# Redesigning a minibinder against ribosome-binding factor A

Target, ribosome-binding factor A from Oscillospiraceae: MASHKAGRMSEDIRRIISGKMADLKDPRINGGEFLTVVRCDVARDGSFCKVYISSFRGLEEAKKAVKGFESATGYLKREISNVLGLKKCPELKFVADDSIEHSAAITKKLRELVKDERSEDEEGAEESAED

Starting minibinder: SLAAIRRILREEYRRAGLDPERDAALISVSARAIRELLPRMPPRRVAEVLVERLAEADSPEGKLRVLRHFVHWAMAQARRNQ

Here is the predicted structure of the unmutated complex.
Amino acid sequence: MASHKAGRMSEDIRRIISGKMADLKDPRINGGEFLTVVRCDVARDGSFCKVYISSFRGLEEAKKAVKGFESATGYLKREISNVLGLKKCPELKFVADDSIEHSAAITKKLRELVKDERSEDEEGAEESAED
Amino acid sequence: SLAAIRRILREEYRRAGLDPERDAALISVSARAIRELLPRMPPRRVAEVLVERLAEADSPEGKLRVLRHFVHWAMAQARRNQ
């Protein structure tokens, strides 16, 4: 019950930061091109929230992005408080992350994209016939 | 289109000094991911960054790790654009 409530707040903050990232002009963020807010972890007492930032360009780019997010903390805290109606936003602690592979959703999507015997030739031929 | 994206990936592969025939299956999966998850992004820009990462991973296991990372990022991008 307590973890469900913190889990919902963590997901809400993740979505807000992901959406507001597009507005950040800092060159280390550049609107979030190739960046992902992987997850957020709100502490049990609500005092802080760890925000995990990943970059498809690599860990060093994620570290640069973290510095950009740190400089935007005031803006992001205000946006989070406004959207969620909070009187006091948790402190934001940004962390560079390179551990992405363990989502069941990613595994499932990858399996859907990988095709054995039906993918290339049969689908291609039928698609071109329609066009 | 899928064919156009596959062609772009093969071009970037060669530009990076990689053999697209050796990794034909990986290229096909990547092209499907770009078409399905990133329809509003310029495919050449996406392909360029993806192939750069693939060139850094010189083992089959490393390339699979890059592909997983790519799919995760692409899924996150698809959600941002909804």

Nothing here was measured; all structures and outcomes are computed predictions.

## 1. V29L/H72D

With V29L/H72D in place, the binder was predicted to bind far more weakly than its parent, the starting design. Binder Val29 had rested against target Leu113 and Val114, and binder His72 against target Ile106. The candidate could not be placed reliably. A charged aspartate beside isoleucine may have been costly, as may leucine's extra bulk.

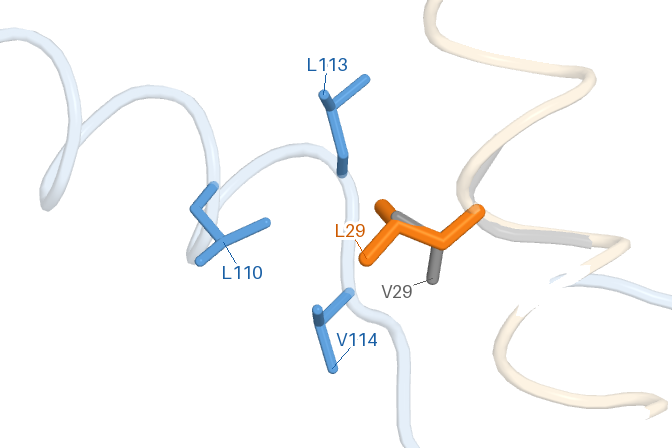
V29L overlaid on the parent's pose, with the old side chain gray, the new one orange, and target Leu110, Leu113 and Val114 blue. These views use one predicted model apiece and draw its polar contacts as dashes; some don't hold up in repeat predictions, and the text doesn't count them.

## 2. S28R/R45T

Given S28R/R45T, the candidate was expected to bind about as well as the parent, which was retained. Unlike serine, binder Arg28 formed salt bridges with target Glu117 and Asp121. Binder Thr45 lost arginine's bridge to target Glu33 and only grazed Phe34, so gain and loss may have cancelled.

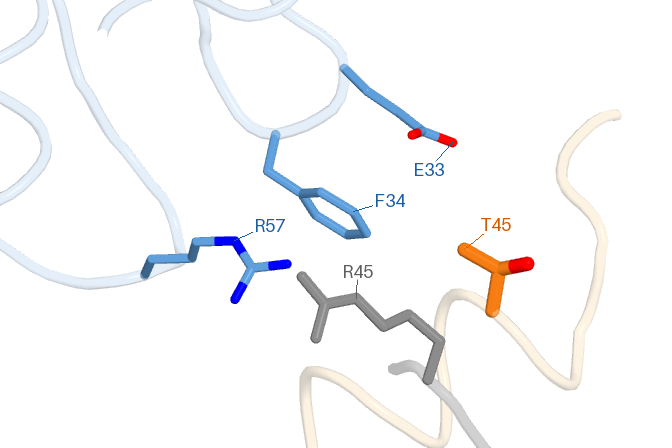
R45T beside target Glu33, Phe34 and Arg57.

## 3. R35K/L50F/E52S

The R35K/L50F/E52S candidate had roughly the parent's predicted affinity and was set aside. Binder position 35 made no lasting contact either way, and Phe50 met target Phe56 as leucine had. Binder Ser52 gave up a salt bridge to target Arg57, suggesting that this bridge was dispensable.

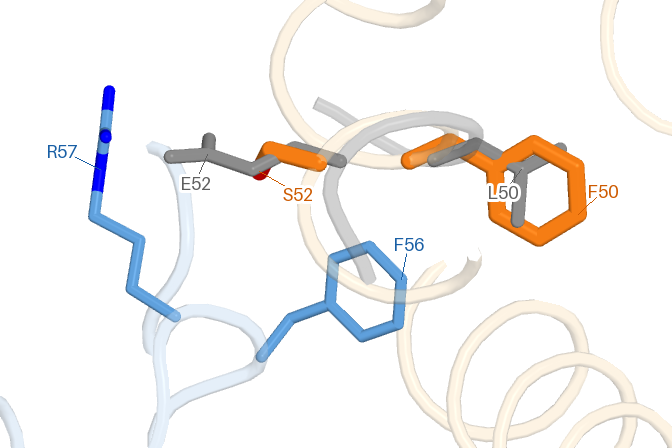
L50F/E52S near target Phe56 and Arg57.

## 4. R45E/R53N

Carrying R45E/R53N, the binder greatly underperformed the parent in modelled binding, and its placement was uncertain. Binder Arg45 had paired with target Glu33, which glutamate would tend to repel. Binder Arg53 had lain against target Phe56 and hydrogen-bonded to its backbone, a role for which asparagine may be too short.

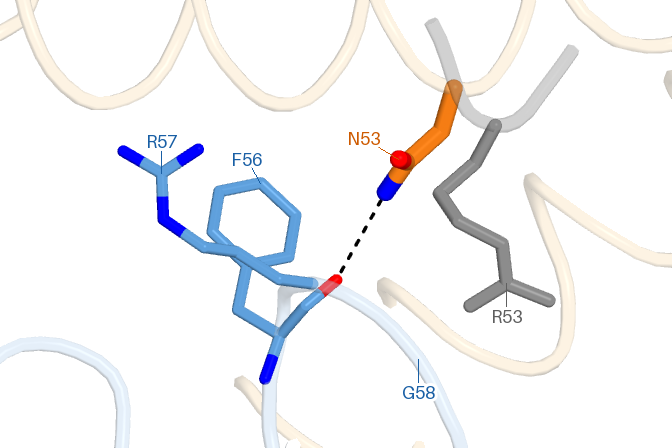
R53N beside target Phe56, Arg57 and Gly58.

## 5. R32F/W73Y

With R32F/W73Y, the binder appeared to match the parent in predicted binding and was not kept. Binder Phe32 spread across target Leu113, Asp116, Glu117 and Glu120, where arginine had only brushed Leu113. Binder Tyr73 preserved tryptophan's contacts with target Phe34 and Phe56 and hydrogen-bonded to the Phe34 backbone. Added contact brought no clear advantage.

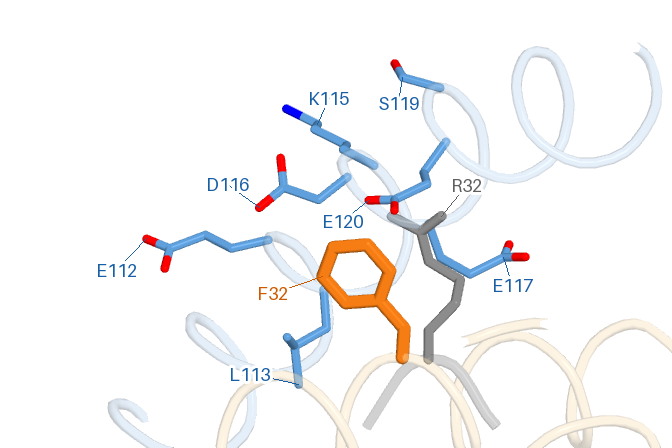
R32F among target Leu113, Asp116, Glu117 and Glu120.

## 6. R35Y/M75Y

Given R35Y/M75Y, the candidate was expected to fall short of the parent in binding, and no dependable complex emerged. Binder Arg35 had lacked a steady partner, whereas Met75 had fitted against target Ala105, Ile106 and Lys109. A rigid ring may suit that surface less well than flexible methionine.

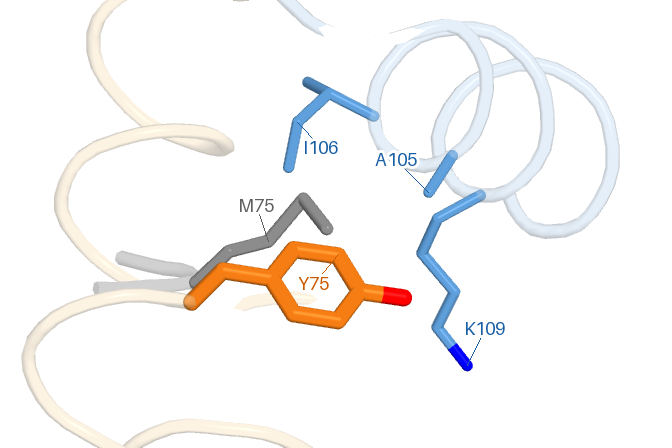
M75Y beside target Ala105, Ile106 and Lys109.

## 7. V49A/H72Y

The V49A/H72Y candidate was computed to bind about as strongly as the parent, which stayed. Binder Tyr72 kept histidine's contact with target Ile106 and added hydrogen bonds to Asp97 and Ser99. Losses may have offset these: binder Ala49 no longer reached target Arg57, and binder Val66 left target Phe56.

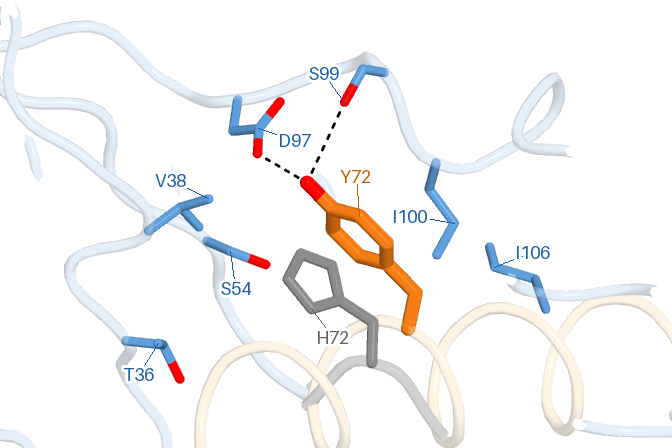
H72Y among target Asp97, Ser99, Ile100 and Ile106.

## 8. R32E/V66I

Carrying R32E/V66I, the binder roughly matched the parent in modelled binding and was dropped. Binder Glu32 made fuller contact with target Leu113 but sat near the similarly charged Asp116. Binder Ile66 touched target Phe56 just as valine had.

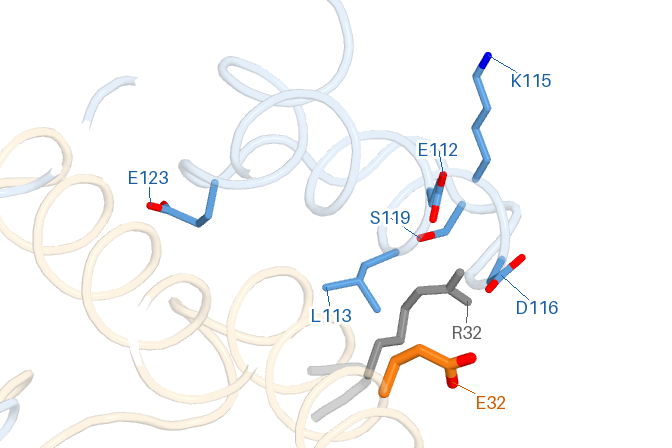
R32E near target Leu113 and Asp116.

## 9. R45N/V49L/R53Y

With R45N/V49L/R53Y in place, the binder was predicted to underperform the parent. These positions on the binder's third helix had together covered target Glu33, Phe34, Phe56 and Arg57. Removing both arginines may have cost useful polar bonds, but the modelled complex was too uncertain to tell.

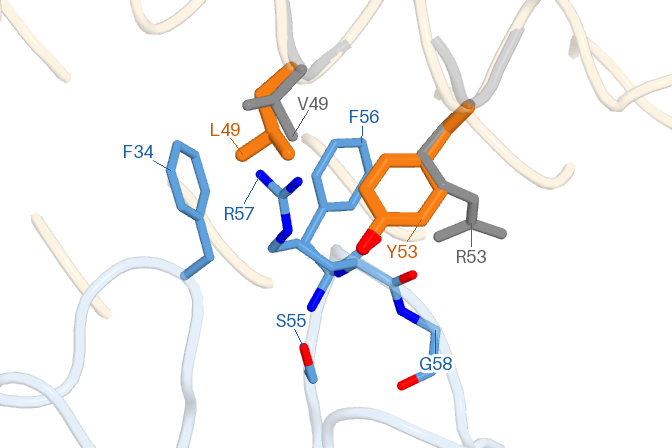
V49L/R53Y overlaid on the parent's pose near target Phe34, Phe56 and Arg57.

## 10. R45E/M75I

Given R45E/M75I, the candidate was expected to bind less well than the parent and had no convincing placement. Binder Glu45 again risked repelling target Glu33. Binder Ile75, branched close to its backbone, may also have lacked methionine's reach toward target Ala105, Ile106 and Lys109.

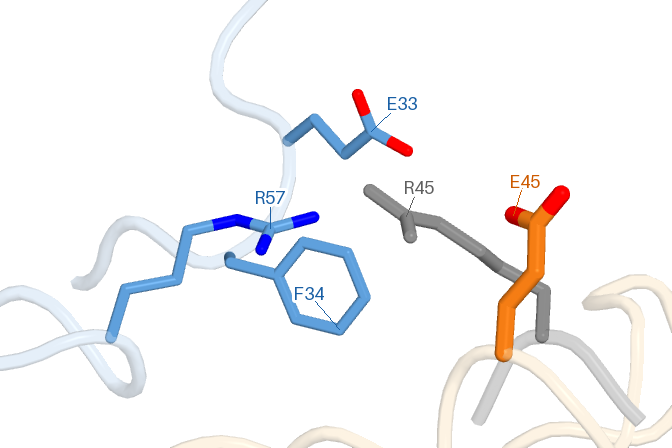
R45E beside target Glu33, Phe34 and Arg57.

## 11. R45T/L64Q/W73F

The R45T/L64Q/W73F candidate was predicted to bind more strongly and became the parent. Binder Thr45 still touched target Phe34, shedding both the bridge to Glu33 and a positive charge near Arg57. Binder Phe73 retained contact with target Phe34 and Phe56, while binder position 64 stayed off the interface. Binder Met41 now reached target Phe34 too. Smaller side chains may have allowed a closer fit, though no substitution was tested alone.

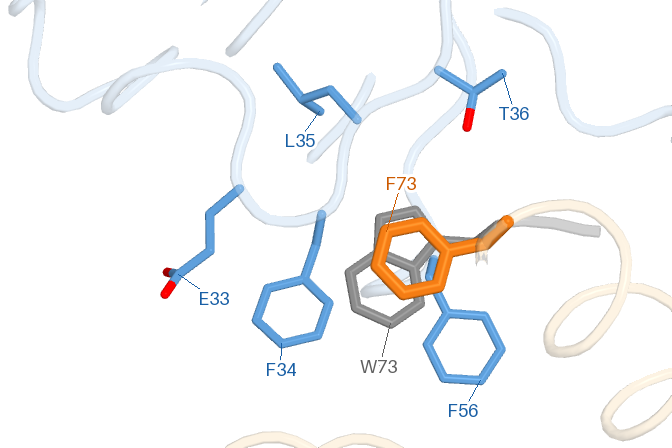
W73F beside target Phe34, Leu35 and Phe56.

## 12. R53M/M75R

Carrying R53M/M75R, the binder fell far behind its new parent in computed binding, with no reliable bound arrangement. Methionine at binder position 53 cannot donate arginine's side-chain hydrogen bond to the target Phe56 backbone. Binder Arg75 may also have been repelled by target Lys109.

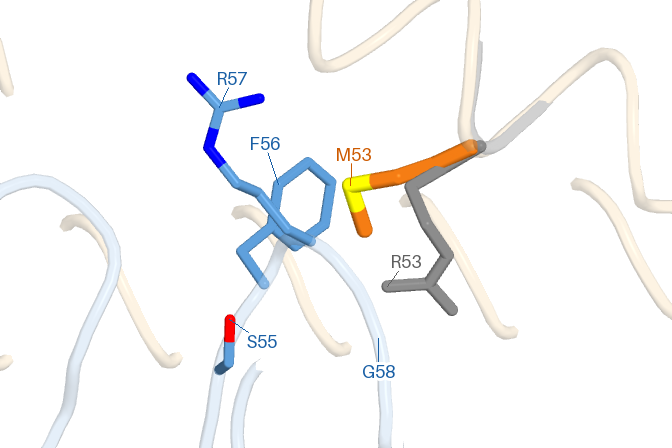
R53M overlaid on the parent's pose near target Ser55, Phe56 and Arg57.

## 13. A33I/E52R

With A33I/E52R in place, the binder was predicted to outbind the parent and replaced it. Binder Ile33 nestled against target Leu113, which alanine had hardly reached, and binder Arg6 gained a salt bridge to target Glu117. Binder Glu52 had been unpaired in this parent, and its replacement sat near the likewise positive target Arg57. Better hydrophobic packing plausibly outweighed that repulsion and some contacts lost elsewhere.

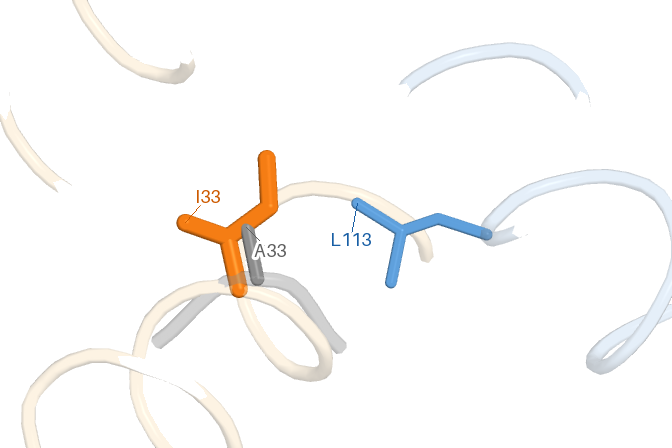
A33I beside target Leu113.

## 14. L2Y/V71Q/R79W

Given L2Y/V71Q/R79W, the candidate was expected to fall far short of the parent in binding. Binder Val71 had sat against target Ile106 and Lys109; glutamine merely skimmed Leu110, and the binder shifted. Binder Tyr2 and Trp79 found no lasting partners. A polar group at a hydrophobic contact is a likely, though unproven, cause.

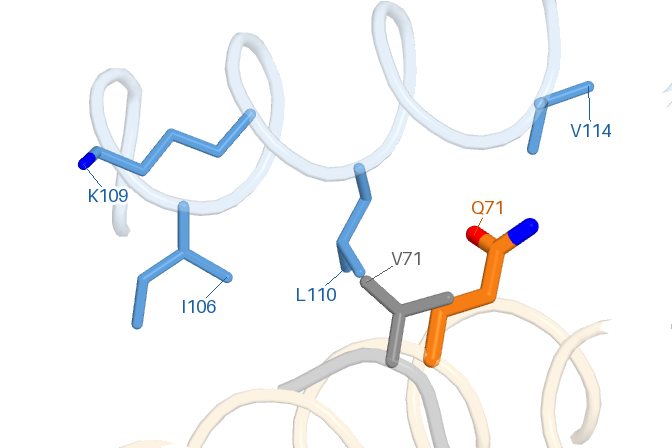
V71Q near target Ile106, Lys109 and Leu110.

## 15. R22E/S28R

The R22E/S28R candidate had about the parent's predicted affinity and was not adopted. Binder position 22, in a loop, remained out of contact. Binder Ser28 already touched target Glu117, and arginine added salt bridges to it and Asp121. The contacts do not explain why these brought no gain.

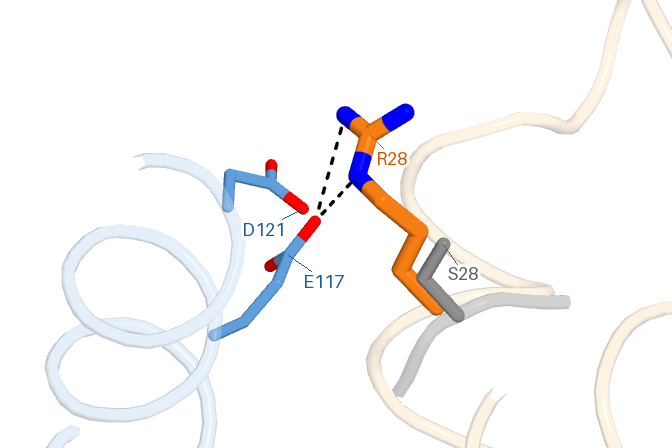
S28R beside target Glu117 and Asp121.

## 16. L50I/R53L/F70I

Carrying L50I/R53L/F70I, the binder greatly underperformed the parent in modelled binding. Binder Leu50, Arg53 and Phe70 had all pressed on target Phe56. Their replacements made little or no contact, the backbone hydrogen bond vanished, and the binder moved. Hydrophobicity without the matching shape seemed insufficient around this ring.

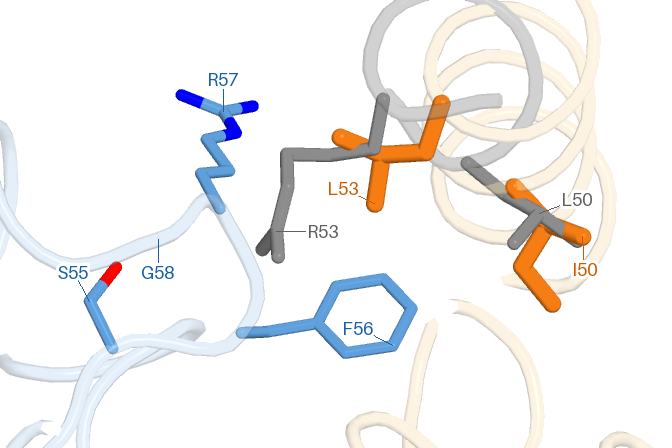
L50I/R53L near target Phe56 and Arg57.

## 17. A25M/S28R

With A25M/S28R in place, the binder was predicted to outbind the parent, and both substitutions were kept. Binder Met25 reached target Glu117, as alanine had not. Binder Arg28 again bridged to target Glu117 and Asp121, now also hydrogen-bonding to the Glu117 backbone. Since earlier candidates with S28R had only tied, methionine may have made the difference, alone or together with arginine.

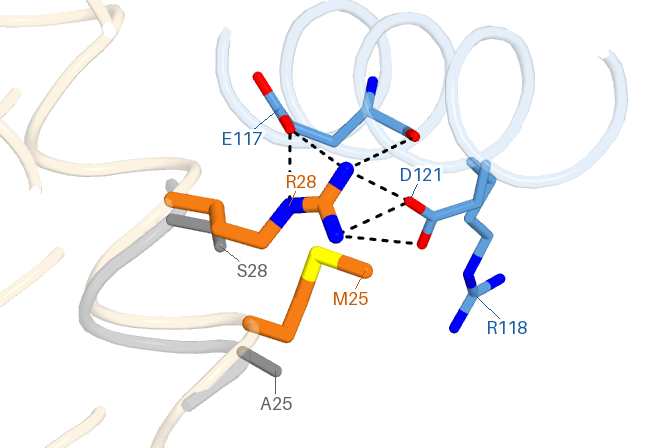
A25M/S28R beside target Glu117, Arg118 and Asp121.

## What the predictions favor

Candidate 17 was the best design, with far stronger predicted binding than the start. It carried A25M/S28R/A33I/R45T/E52R/L64Q/W73F.

Final sequence: SLAAIRRILREEYRRAGLDPERDAMLIRVSARIIRELLPRMPPRTVAEVLVRRLAEADSPEGKQRVLRHFVHFAMAQARRNQ

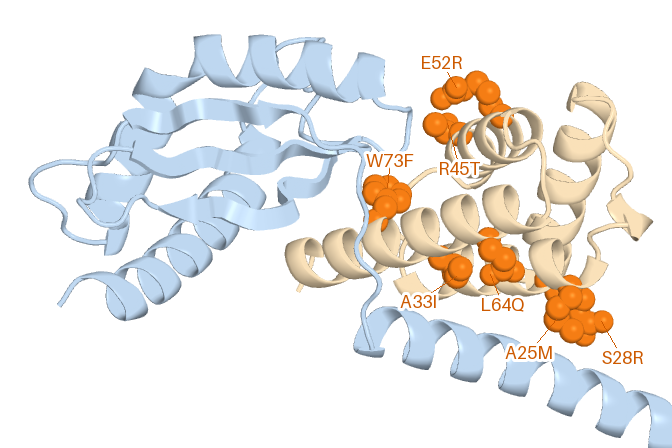
The final complex, with the target pale blue, the binder pale orange and side chains that differ from the start as orange spheres.

Around target Phe34 and Phe56, the predictions favored a closely fitting, mostly hydrophobic surface: binder Val49, Leu50, Val66, Phe70 and an aromatic ring at 73. Binder Arg53 added a hydrogen bond to the target backbone, and every candidate lacking it fared worse, although always with other substitutions. Threonine suited binder position 45, whereas glutamate appeared only in losing candidates.

Along target Ile106, Lys109, Leu110 and Leu113, they favored nonpolar binder residues: Val29, Ile33, Val71 and Met75. Farther along, the acidic target Glu117, Glu120 and Asp121 were best met by binder arginines at 6, 28 and 32, with Met25 alongside, though extra salt bridges did not guarantee a gain.

The predictions argued against reshaping the pocket around target Phe56, replacing binder Met75, or introducing glutamine at binder position 71 or aspartate at 72.